The target is a DUF58 domain-containing protein from Alphaproteobacteria.

Target sequence: MRPNPALLEQLMTAKLVPSLAQPSVGTGERRSRTKGPGIEFIDHRPYQPGDDTRHLDAYVMARSGEAVIREYALMRQVPITIVLDTSASMAEKRDVAGQIAQVFGFVGLAAGDRVQVAAPRGGALHLGPRLQGTQRAEILFDEIATAEAGPALDLTPLLRAAQSQRGLMIIISDWWDEGLAAQLPLAAAAGQEVLGIQLLAPIERDPTALGQGVMTLEDQESGAEIDVRLDSATLSAYTRAVTSWQQDLGQTFRRFSWHFLTLGTEDPLDDFFLRRCRGLGILT

Starting minibinder: MEDSISGMRIRLPLSEDELDSIERLVRGDAESDEEAREAALMLKQALVEAYLLRRRRRRRRRRRR

Every structure and binding outcome here is a computed prediction, not a laboratory measurement.

What does L19R+V26Q do in the binder's first helix? The predicted effect is positive, and this candidate becomes the incumbent. Arg19 rests against the target's Ala224 and Ile226, as leucine did. Val26 touched target Thr234, whereas Gln26 meets Val228 and hydrogen-bonds to the target backbone at Asp227 and Arg229. Its amide suits exposed backbone, though either edit could account for the gain.

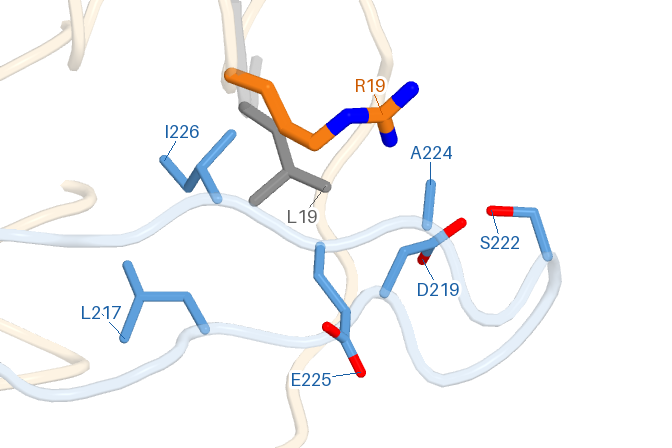
L19R near target Ala224 and Ile226, with the old side chain gray, the new one orange and target residues blue. In every panel, a dashed line is a polar contact in that particular model; the text follows the consensus of the predictions, so the two can differ.

How does V48H+Y51W fare in the second helix? Its predicted effect is neutral, so the incumbent stays. Binder position 48 trades target Glu204 for Ile203, while Trp51 keeps tyrosine's contact with Ile203 and adds target Pro202 and Leu210. The broader ring touches more surface without the pair bringing a net benefit.

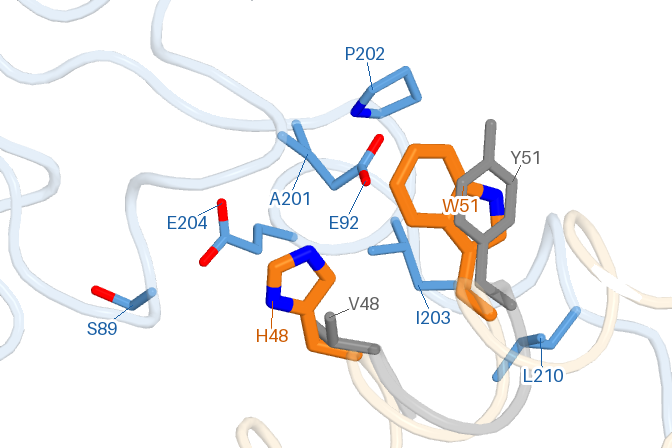
V48H+Y51W beside target Pro202, Ile203, Glu204 and Leu210.

What about R19H+Q26L? The predicted effect is strongly negative. His19 loses target Ala224, and Leu26 sits against target Val228 and Thr234 without glutamine's hydrogen bonds. Binder Arg11 also loses its bonds to target Glu218 and Gln220. With both positions changed, the cause cannot be pinned on either.

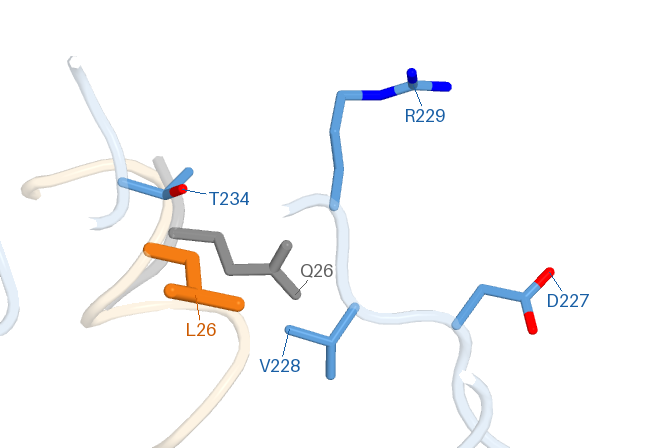
Q26L with target Asp227, Val228, Arg229 and Thr234.

Where does Q26F+V48L land? On the negative side, by prediction. Phe26 replaces the hydrogen bonds with nonpolar contact at target Val228 and Thr234, while Leu48 leaves target Glu204 and only grazes its surroundings. Either larger side chain may fit less comfortably.

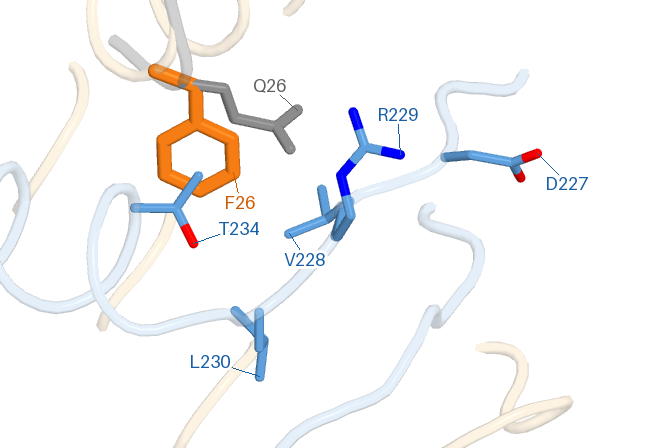
Q26F near target Val228, Arg229 and Thr234.

What happens with R9P+L14A, in the binder's strand and the following loop? A large negative effect is predicted. Arg9 formed salt bridges with target Glu218 and Glu225, which proline cannot do. Leu14 lay against target Leu217, Asp219 and Ile226, while alanine scarcely reaches Asp219. Both the lost charge pairing and the lost packing could plausibly contribute.

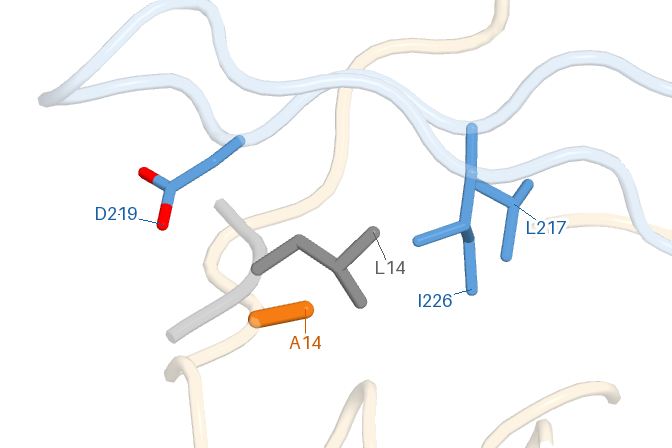
L14A beside target Leu217, Asp219 and Ile226.

How does I10H+R55Y compare with the incumbent? Its predicted effect is sharply negative. His10 retains the backbone hydrogen bonds to target Thr216 and Glu218 and still touches Leu217, but a polar ring may suit that leucine poorly. In the second helix, Tyr55 keeps contact with target Glu92 without arginine's salt bridge. The fairly modest contact changes do not explain so large a drop.

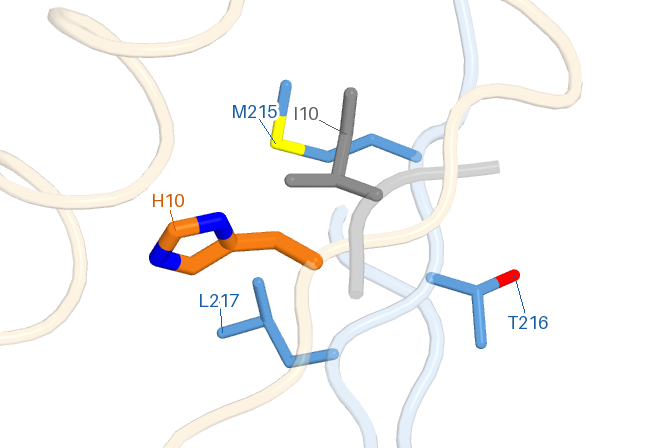
I10H alongside target Met215, Thr216 and Leu217.

What comes of R37F+L41R in the second helix? The predicted effect is positive, and both edits join the incumbent. Arg37 touched target Trp245 and paired with Asp248; Phe37 gives up that salt bridge and lies against target Trp176, Glu178 and Trp245. Arg41 keeps leucine's contact with Trp176 and adds a hydrogen bond to its backbone. Aromatic packing, the new bond or both may be responsible.

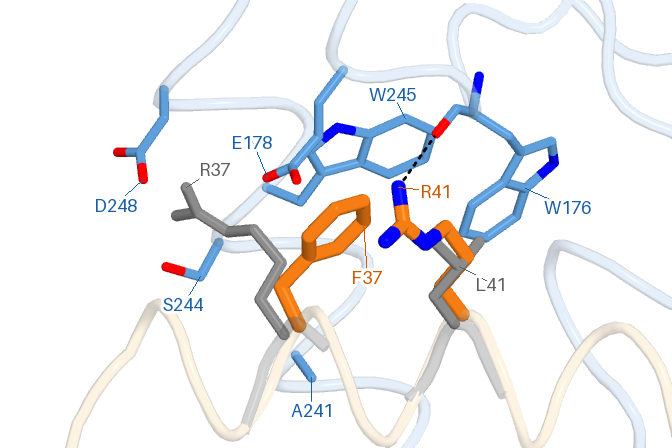
R37F+L41R among target Trp176, Glu178, Trp245 and Asp248.

Does E38D+A50P change the picture? Yes, the predicted effect is negative. Asp38, like the glutamate before it, holds a negative charge near target Glu178. Pro50 loses alanine's contact with target Leu210 and, lacking a backbone NH, may also distort the second helix.

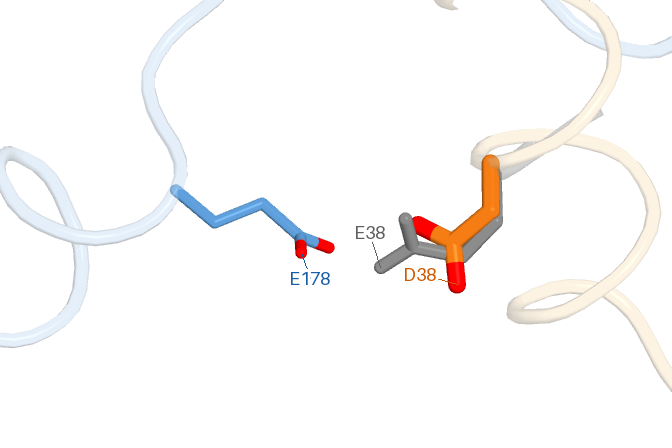
E38D next to target Glu178.

And L12W+R41L? This candidate has a negative predicted effect. In the strand, Trp12 preserves the backbone hydrogen bonds to target Glu218 and Gln220. Leu41 still touches target Trp176 but no longer bonds to its backbone. That fits a useful role for Arg41, although tryptophan's bulk at position 12 could also be costly.

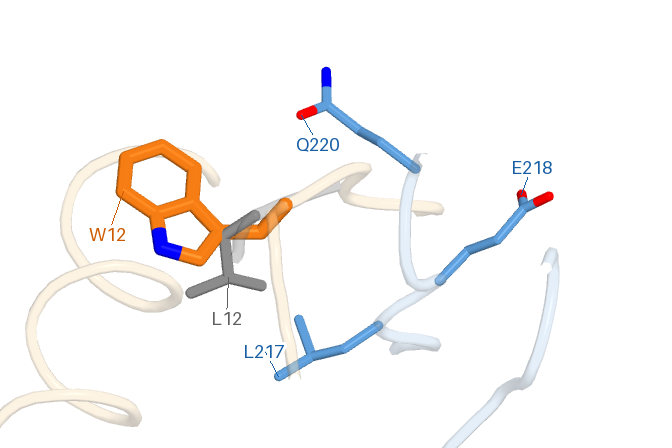
L12W with target Leu217, Glu218 and Gln220.

What does R11Y+E23M bring? Essentially no predicted change, and the incumbent stands. Tyr11 stays against target Glu218 and Gln220 without arginine's salt bridge or hydrogen bond. In the first helix, Met23 touches target Ile226 as glutamate did. Arg11's polar bonds appear dispensable, unless methionine offsets their loss.

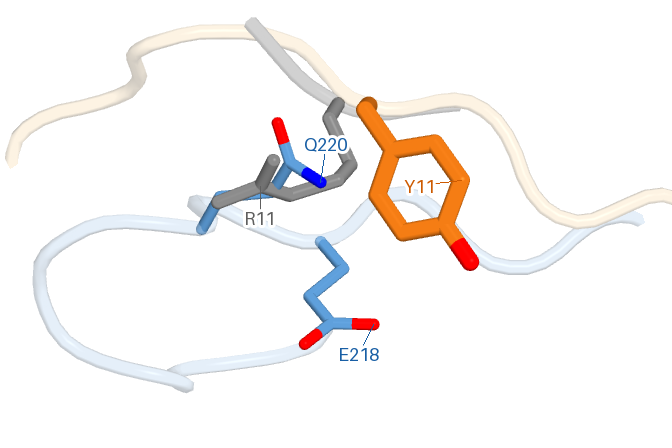
R11Y beside target Glu218 and Gln220.

How about Q26I+L43I, with an edit in each helix? The predicted effect is neutral, and neither edit is kept. Ile26 retains target Val228 and Thr234 but drops the hydrogen bonds, while Ile43 keeps target Tyr238 and loses Val228. Glutamine's bonds therefore seem inessential, and losing them probably does not by itself explain the earlier leucine and phenylalanine candidates.

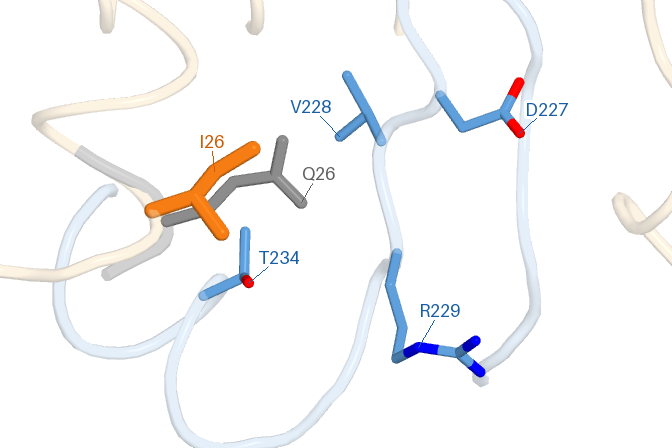
Q26I near target Asp227, Val228, Arg229 and Thr234.

What follows from I5F+L14Y, in the loops flanking the binder's strand? The effect is predicted to be negative. Phe5 adds target Gly211 and Met215 to isoleucine's contacts. Tyr14 keeps leucine's contacts and gains others, including hydrogen bonds to the target backbone at Leu217 and Ala224. Binder Arg19 and Ala50, however, lose target Ala224 and Leu210 respectively, hinting that the rings displace their neighbors.

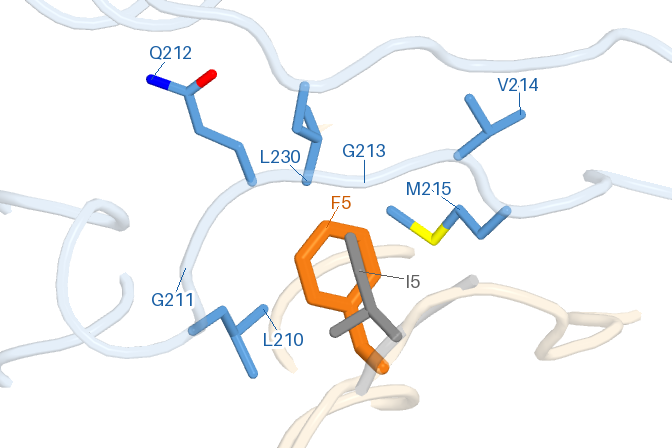
I5F among target Leu210, Gly211, Met215 and Leu230.

Does R11N+R55F make a difference? The predicted effect is negligible, leaving the incumbent in place. Asn11 keeps the hydrogen bond to target Gln220 but loses the salt bridge to Glu218. Phe55 gives up its pairing with target Glu92 and merely brushes Ala209. Neither salt bridge looks essential.

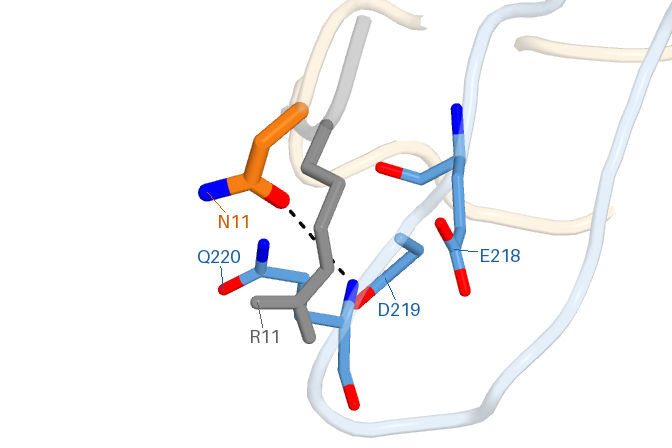
R11N with target Glu218, Asp219 and Gln220.

What does A40D+L47I do in the second helix? Its predicted effect is strongly negative. Ala40 sat against target Tyr238, and Asp40 brings a charge up to both that ring and target Ala241, where shedding water may be costly. Ile47 keeps target Pro207, Leu210 and Tyr238 but loses Leu230. Either the charge or the altered branching could upset this largely nonpolar patch.

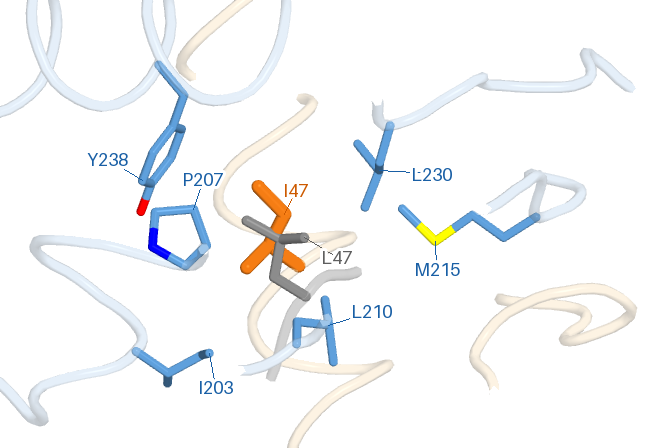
L47I among target Pro207, Leu210, Leu230 and Tyr238.

The best design overall carries L19R+V26Q+R37F+L41R. Its predicted effect relative to the start is strongly positive, and its interface is modelled with confidence.

Final minibinder: MEDSISGMRIRLPLSEDERDSIERLQRGDAESDEEAFEAARMLKQALVEAYLLRRRRRRRRRRRR

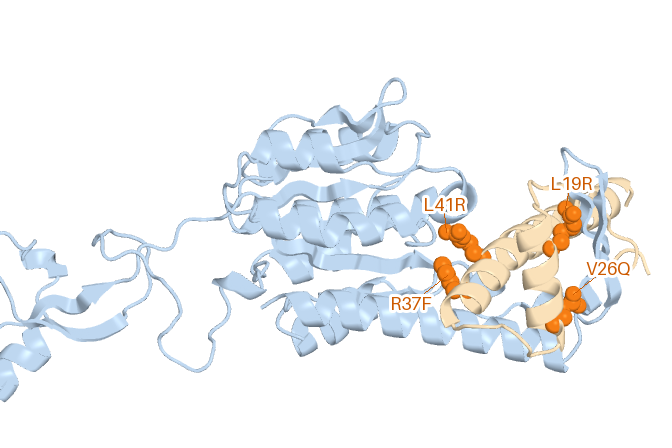
The final complex, with the target pale blue, the binder pale orange and the side chains of L19R+V26Q+R37F+L41R as orange spheres.

The predictions favor a binder whose residues 7 to 12 pair, backbone to backbone, with the target from Val214 to Gln220. Around that pairing they prefer aliphatic side chains at binder positions 5, 10 and 14, and Arg9 facing target Glu218 and Glu225. In the second helix they favor an aromatic residue at 37 against target Trp176 and Trp245, a long hydrogen-bond donor at 41, alanines at 40 and 50, and leucine at 47. Binder Arg19 and Gln26 help as a pair, while positions 11, 23, 26, 51 and 55 tolerate some variation.

Since edits always came in pairs, these individual preferences remain inferences. With that caution, the predictions argue against proline in the binder's strand or second helix, polar or charged side chains at positions 10 and 40, and enlarging both loop residues 5 and 14 to aromatic rings.